The target is a PadR family transcriptional regulator from Pseudoflavonifractor.

Target sequence: MSEELVKSTGKKKTSTSPEGLEENLKKGITELLVLFLLREKEMYINEMTETLAERSGGRLNVSFPYAIIYRLLDAHFIELGDKRMAPDGRRRQYYRTTEKGNVYLNDLLVVLDRFMGGVYQILDWKAGETHAQSLPSKMAVSEEGEEISGLLPVRT

Starting minibinder: MDEDEDDDDDDIAEMFLEMLEEAMEYFFEAFEELLEEFERRRRAGGGDEEDEEILELLEDLMEFVFDLMLKIRIKLRKMLKRLKKRKRRKRQ

Predicted complex (target, then binder):
């Protein structure tokens, strides 16, 4: 029905879960990728998200990066281009990078390269290794115990 | 595109700008989560034509709101910039 409890606390994307990690990674990397795309040419928002999905082979699906676009505009890393008719027949707002944004993108690429290099080294991810093949191929131990205590009158 | 130099009230304008920026970020992040969940259900459930129309309408509404709030934000930032200058030489 509704998960009003989870919703009301808001921010669970950062919790320890595969979905939370994915969201954090998407937020961190989408900004860089958007700048990269806009350096290639002006785009409207839906064009950016479709391009990300296409070029990632469907692995990076970012539905609505409005918060990211807003932050990039606020920091003057991108700016409004013309509002014009897009190929899909709809009038769309186009965006483009600024010179400041291009410099920022270069800085981000350096950070990403260094960061991922460290991550790959720790994970021992190198050529010829299986990457992200299967989550928990084996994990038998610390299960949730044995809550046989269906007798247990658990309070909420 | 360019802005006019209007009168002052830098503290109030600065407060409104901060509130607008926080509200925009919160609103768009929350709404993006809802739309992602809706789209995920649509793809998994073999969404029908009605669901696709609803999603398209929501996307259009979102784009309209985003564009409007960007215009407001741009004007407020320009006004804040002018107010900060006037604040420094507020009274001769």

All the structures and binding effects that follow are predicted by computation, and none is measured.

Trial 1 changes the binder's Asp67 to Ala. This aspartate, on the second helix, forms a salt bridge with the target's Lys83. The variant scores about level with the starting design, which remains the reference, meaning the leading design on which each trial is built. Alanine makes no lasting contact with the target, so the aspartate's bridge apparently contributes little.

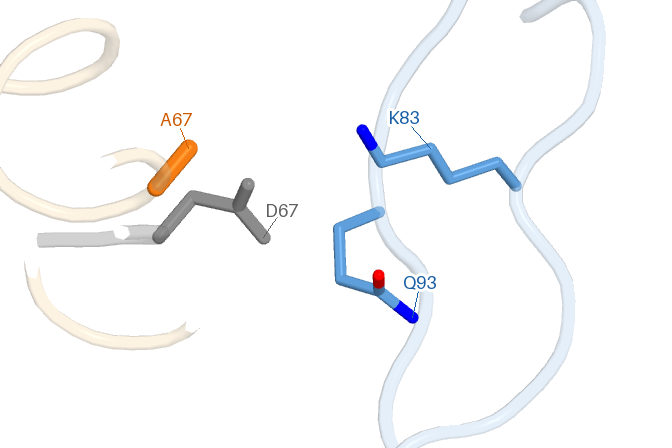
Asp67 to Ala beside target Lys83 and Gln93, with the old side chain gray, the new one orange and the target's residues blue. Here and below, any dashes link polar atoms that lie close in one sampled model; a bond that most other predictions lack is treated as absent in the text.

Trial 2 makes two edits, Glu32 to Asp and Lys71 to Arg. Glu32, on the first helix, rests against target Phe64 and Pro65 and hydrogen-bonds to the backbone of target Tyr66 and Ala67. Lys71, on the second, sits near the target's like-charged Lys83. The pair ranks higher, and both edits enter the reference.

Asp32 keeps the backbone bonds and now touches Phe64 and Tyr66, while the binder's Arg71 still faces Lys83. Elsewhere, binder Glu21 gains a backbone hydrogen bond with target Tyr70, Phe28 reaches that same tyrosine, and Glu36 bonds to the backbone of target Ser63. The shorter acid may let the first helix settle closer, though we cannot separate the two edits.

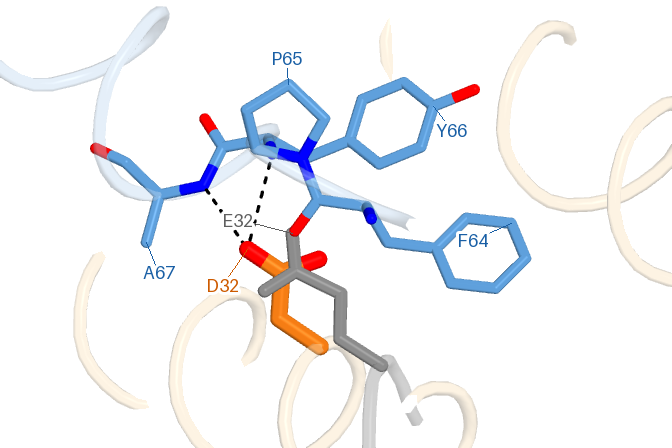
Glu32 to Asp, with target Phe64, Pro65, Tyr66 and Ala67.

In trial 3 we change Glu25 to Thr and Glu29 to Gln. Both first-helix glutamates form salt bridges with the target's Arg71; Glu25 also lies against target Tyr70, and Glu29 against Ala67. This design scores below the reference. Thr25 still touches the arginine and Gln29 the alanine, but the bridges are gone, as is Glu21's backbone bond. Neutral side chains probably leave the arginine's charge poorly compensated.

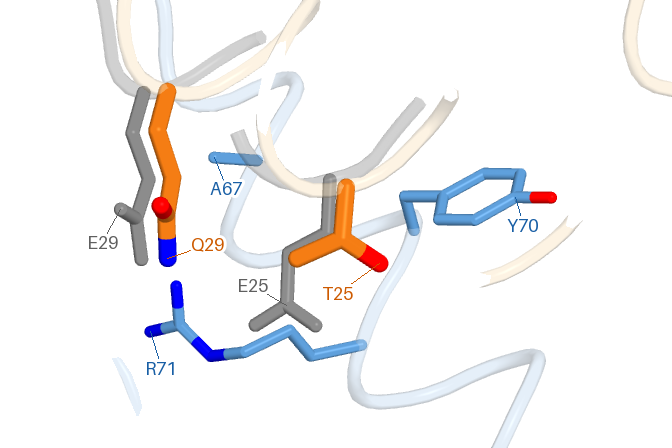
Glu25 to Thr and Glu29 to Gln, with target Ala67, Tyr70 and Arg71.

Trial 4 combines Asp32 to Ile with Glu63 to Tyr. Asp32 holds the backbone of target Tyr66 and Ala67, and Glu63, on the second helix, pairs with target Arg90 and Arg92. The variant ranks far lower. The prediction cannot place it reliably on the target, so there are no new contacts to read. Removing a polar anchor from each helix at once may simply be too much.

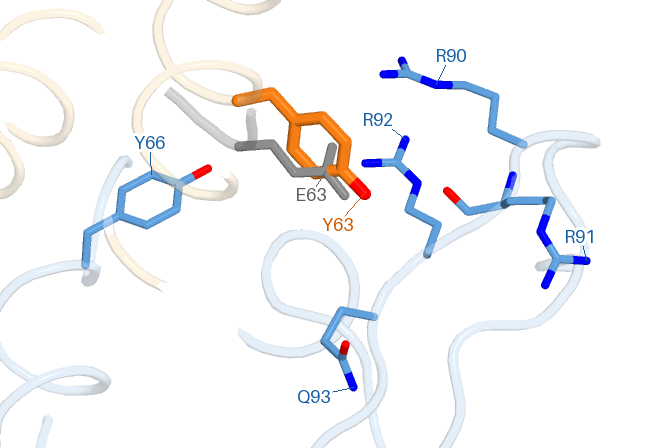
Glu63 to Tyr, with the variant laid onto the earlier design's pose near target Tyr66, Arg90, Arg92 and Gln93.

Trial 5 takes Asp67 to Glu, at the binder position that bridges to target Lys83. It scores above the reference and is carried forward. Glutamate keeps the salt bridge and also leans against target Gln93. Since alanine made little difference here, the benefit likely comes from the extra reach more than from charge alone.

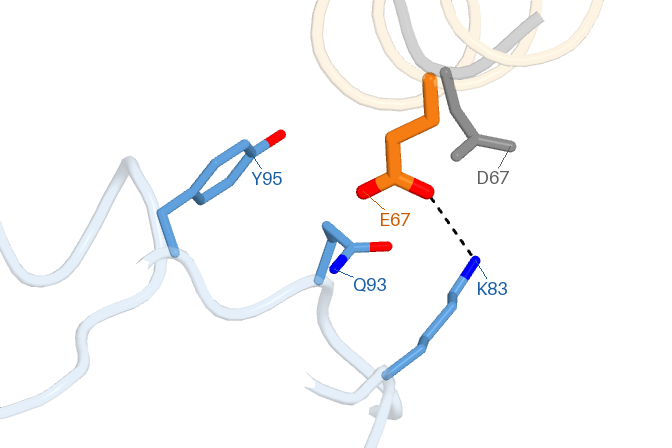
Asp67 to Glu, with target Lys83, Gln93 and Tyr95.

For trial 6 the edits are Asp32 to Phe and Arg41 to Asn, both on the first helix. Asp32 supplies its backbone hydrogen bonds, while Arg41 has no persistent target contact at this stage. The result falls far below the reference.

Phe32 touches target Tyr66 and Ala67, but its ring cannot accept hydrogen bonds, and Asn41 makes no steady contact. Binder Glu21 and Met24 lose their hold on target Tyr70, and Phe28 leaves Tyr66. A bulky group replacing the backbone anchor is the likelier cause, although the edits are not tested apart.

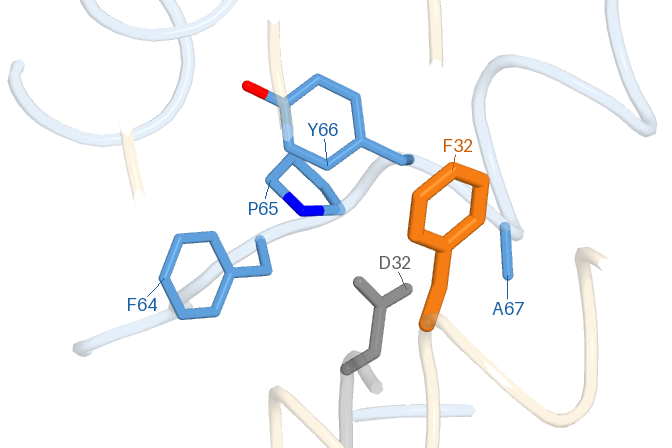
Asp32 to Phe, with target Phe64, Pro65, Tyr66 and Ala67.

Trial 7 shortens Glu25 to Asp. The glutamate lies across target Tyr70 and Arg71 and forms a salt bridge with the latter. This single edit ranks much lower. Asp25 touches only the tyrosine, Glu21's backbone bond disappears, and a new bridge from binder Arg77 to target Asp74 does not compensate. The charge is unchanged, so the position seems to need enough length to deliver it to the arginine.

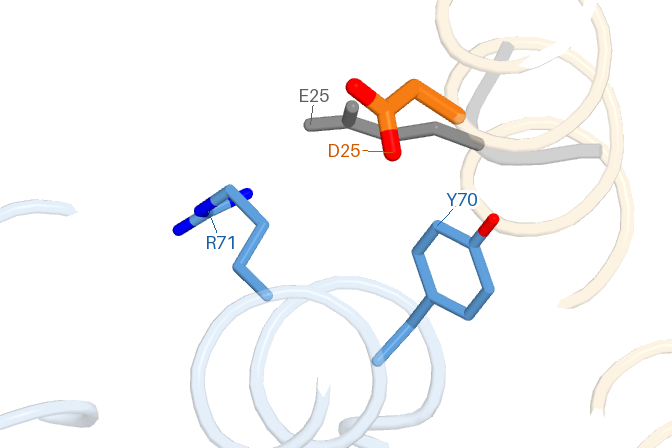
Glu25 to Asp, with target Tyr70 and Arg71.

Trial 8 pairs Glu21 to His with Asp32 to Gly. Glu21, on the first helix, has a backbone hydrogen bond with target Tyr70, and Asp32 bonds to the backbone of Tyr66 and Ala67. The design scores below the reference. His21 hydrogen-bonds to Tyr70 and contacts target Asp74, but Gly32 only grazes Phe64, and binder Glu67 slips off Gln93. Glycine offers no side chain to bond with and tends to loosen helices, which plausibly outweighs anything the histidine adds.

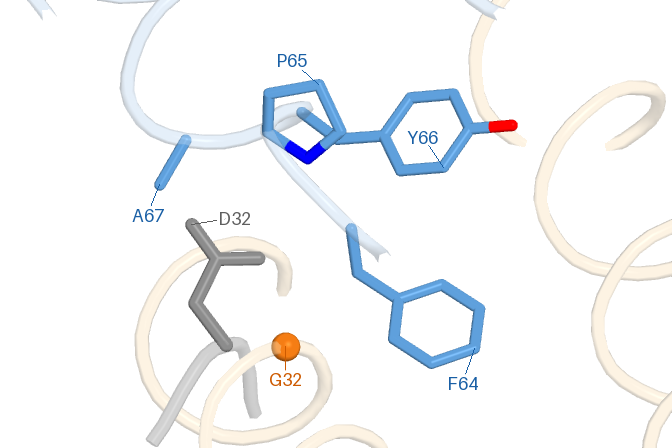
Asp32 to Gly, with target Phe64, Pro65, Tyr66 and Ala67.

Trial 9 changes Glu63 to Leu and Glu67 to Met on the second helix. Glu63 bridges to target Arg90 and Arg92, and Glu67 to Lys83 while touching Gln93. Together they rank far lower. The binder shifts on the target: both new side chains meet Leu80, Leu63 also meets Gln93, and binder residues 21, 24 and 25 lose contact with Tyr70. These nonpolar groups seem to trade the basic patch for a position that suits the first helix less well.

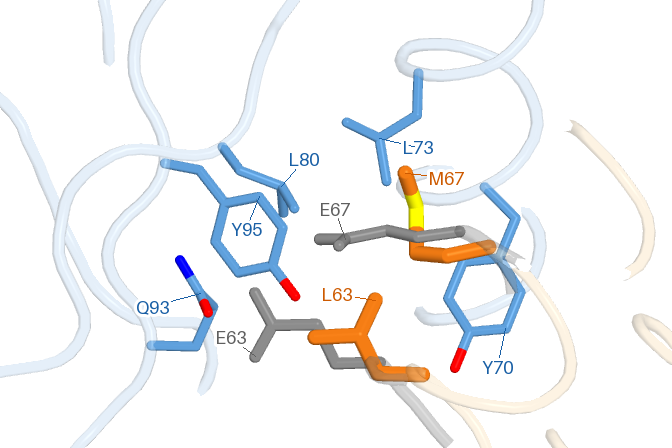
Glu63 to Leu and Glu67 to Met, with the old binder laid onto the new pose near target Tyr70, Leu73, Leu80, Gln93 and Tyr95.

In trial 10 we have Glu39 to Asp and Gly47 to Asn. Glu39, on the first helix, only brushes target Ser63, and Gly47 sits in the loop between the helices without a stable target contact. The variant scores above the reference and takes its place, with both edits kept.

Asp39 now hydrogen-bonds to Ser63. Binder Glu36 gains contact with target Val62 and Phe64, and Met62 also reaches Phe64. A shorter acid may fit this target loop more snugly, but Asn47, which makes no lasting contact, could be helping through the shape of the binder's own loop.

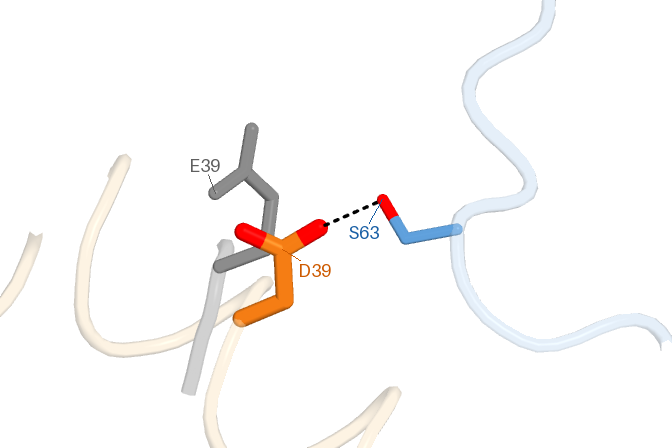
Glu39 to Asp, with target Ser63.

Trial 11 brings Phe28 to His and Glu33 to Ile, both on the first helix. Phe28 nestles among target Tyr66, Ala67 and Tyr70, and Glu33 forms a salt bridge with target Lys27. The ranking is far lower, and no dependable bound arrangement emerges. A smaller, more polar ring may fill that aromatic surface poorly, and isoleucine cannot pair with a lysine, but we cannot apportion the loss.

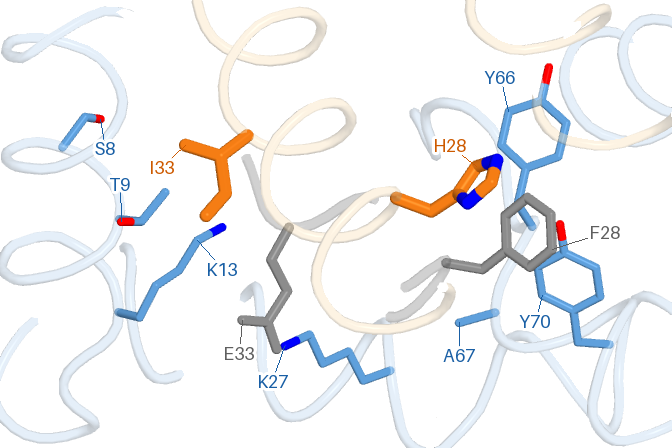
Phe28 to His and Glu33 to Ile, with target residues including Lys27, Tyr66, Ala67 and Tyr70.

Trial 12 is Glu36 to Ile. This first-helix glutamate runs along target Val62, Ser63 and Phe64, hydrogen-bonding to the backbone of the latter two. The edit scores below the reference. Isoleucine retains only the Phe64 contact, while binder Arg43 leaves target Asn61 and Met62 leaves Phe64. The loop's exposed backbone appears to want a polar partner.

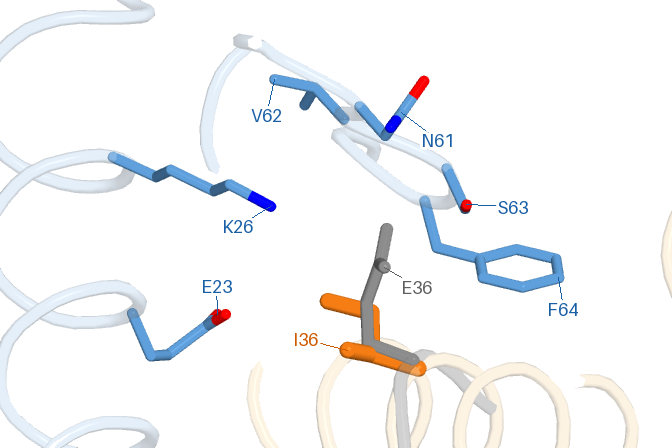
Glu36 to Ile, with target Glu23, Lys26 and the loop from Asn61 to Phe64.

Trial 13 joins Glu36 to Val with Asp60 to Ile. Glu36 grips that same loop, and Asp60, on the second helix, bridges to target Arg90. This one lands far below the reference. Val36 merely skims target Glu23, Ser63 and Phe64, Ile60 hardly reaches Arg90, and binder Phe66 loses target Leu73. The drop exceeds that of trial 12, which could reflect the smaller valine, the lost salt bridge or both.

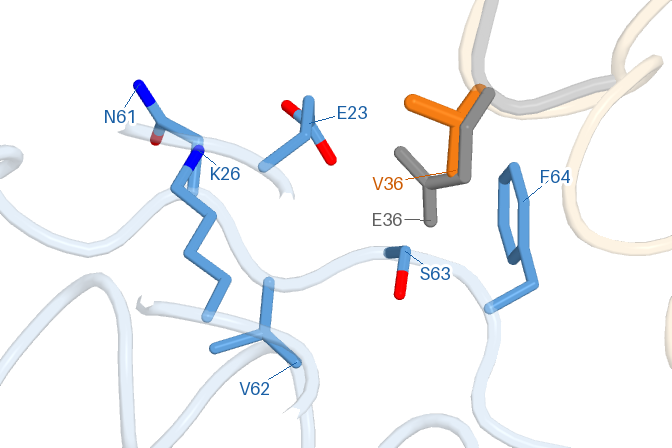
Glu36 to Val, with target Glu23, Lys26 and the loop from Asn61 to Phe64.

Trial 14 changes the binder's Leu70 to Val. The leucine, on the second helix, sits against target Tyr70 and Leu73. The variant ranks lower. Valine keeps Leu73 and picks up target Leu80, but gives up the tyrosine, and some contacts with the target's loop at Asn61, Val62 and Phe64 also fade. Being hydrophobic is apparently not enough without leucine's reach.

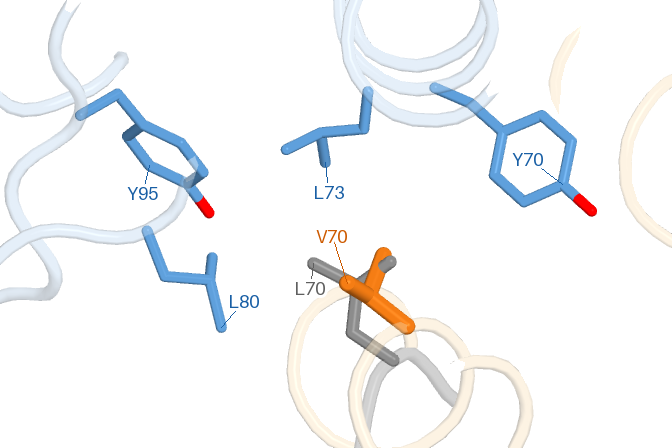
Leu70 to Val, with target Tyr70, Leu73, Leu80 and Tyr95.

With trial 15 we try Met24 to Leu, where the first helix rests on target Tyr70. The design scores below the reference. Leucine still touches the tyrosine, so the local contacts don't explain the result. Farther off, binder Glu36, Met62 and Phe66 each lose a contact, hinting that the branched side chain seats the binder differently than flexible methionine does.

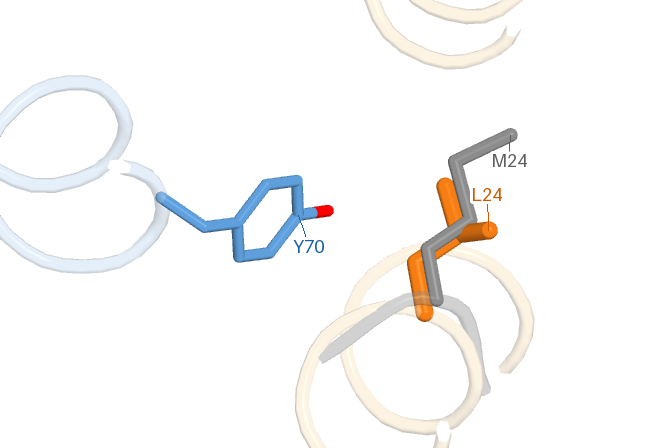
Met24 to Leu, with target Tyr70.

Trial 16 makes the edits Glu25 to Val and Arg73 to Met. Glu25 touches target Tyr70 and bridges to Arg71. The binder's Arg73, on the second helix, hydrogen-bonds to that tyrosine and bridges to target Asp74. The combination ranks much lower.

Val25 keeps only the tyrosine contact, Met73 scarcely meets it, and binder Glu21 and Phe28 lose their links to it. Binder Arg77 bridges to Asp74 instead, without rescuing the design. Losing polar partners on both sides of Tyr70 is a likely cause, though trial 7 shows that an edit at position 25 alone can be very costly.

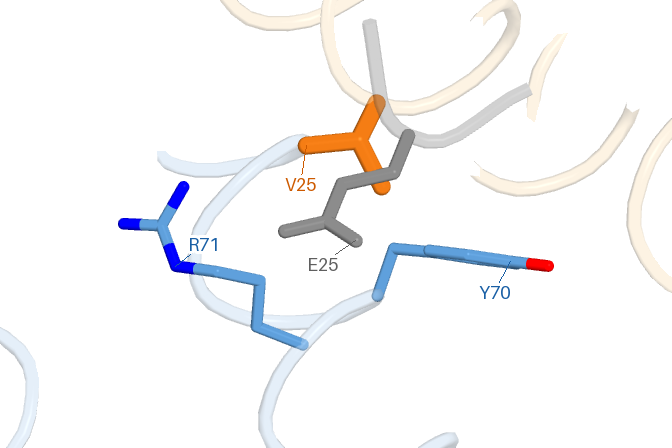
Glu25 to Val, with target Tyr70 and Arg71.

Trial 17 reverses a charge, Glu21 to Arg, at the residue that shares a backbone hydrogen bond with target Tyr70. It scores below the reference. Arginine keeps that bond and adds a salt bridge with target Asp74, so the contacts give no clear reason for the drop. One possibility is competition with the binder's Arg73, which already pairs with that aspartate.

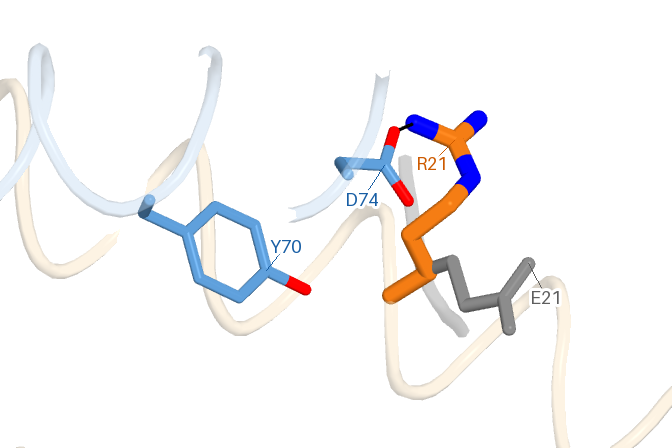
Glu21 to Arg, with target Tyr70 and Asp74.

The best design overall is the reference from trial 10. It carries Glu32 to Asp, Glu39 to Asp, Gly47 to Asn, Asp67 to Glu and Lys71 to Arg, ranks far higher than the start, and has a confidently predicted interface.

Final sequence: MDEDEDDDDDDIAEMFLEMLEEAMEYFFEAFDELLEEFDRRRRAGGNDEEDEEILELLEDLMEFVFELMLRIRIKLRKMLKRLKKRKRRKRQ

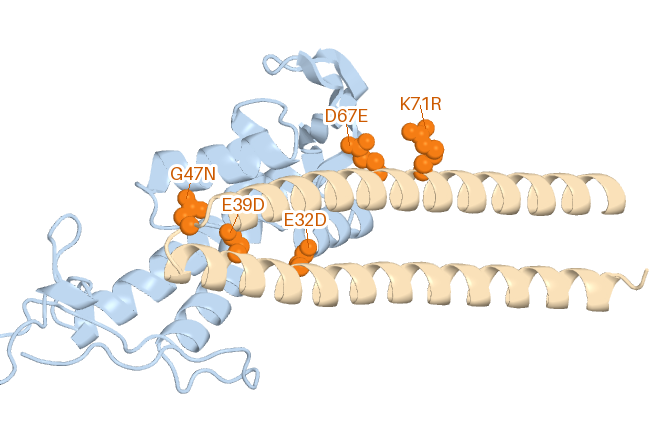
The whole final complex, with the target pale blue, the binder pale orange and the side chains that differ from the start as orange spheres.

So what does this target want from a binder? The predictions favor hydrophobic coverage of its Phe64, Tyr66 and Tyr70, supplied here by binder Met24, Phe28, Leu35, Met62, Phe66 and Leu70. Even conservative swaps at 24 and 70 score lower.

Around that core they favor acids of well-matched length. Aspartate at binder position 32 and glutamate at 36 bond to exposed target backbone, and aspartate at 39 meets Ser63. Glutamate at 25, alongside Glu29, reaches the target's Arg71. Acids at 60 and 63 face its Arg90 and Arg92, and glutamate at 67 spans Lys83 and Gln93. Binder Arg73 answers the target's Tyr70 and Asp74, although evidence for it, as for positions 28, 29, 32, 39, 60 and 63, comes only from paired edits.

The predictions argue against replacing these polar anchors with nonpolar side chains, shortening Glu25, or putting arginine at 21 just to gain a salt bridge.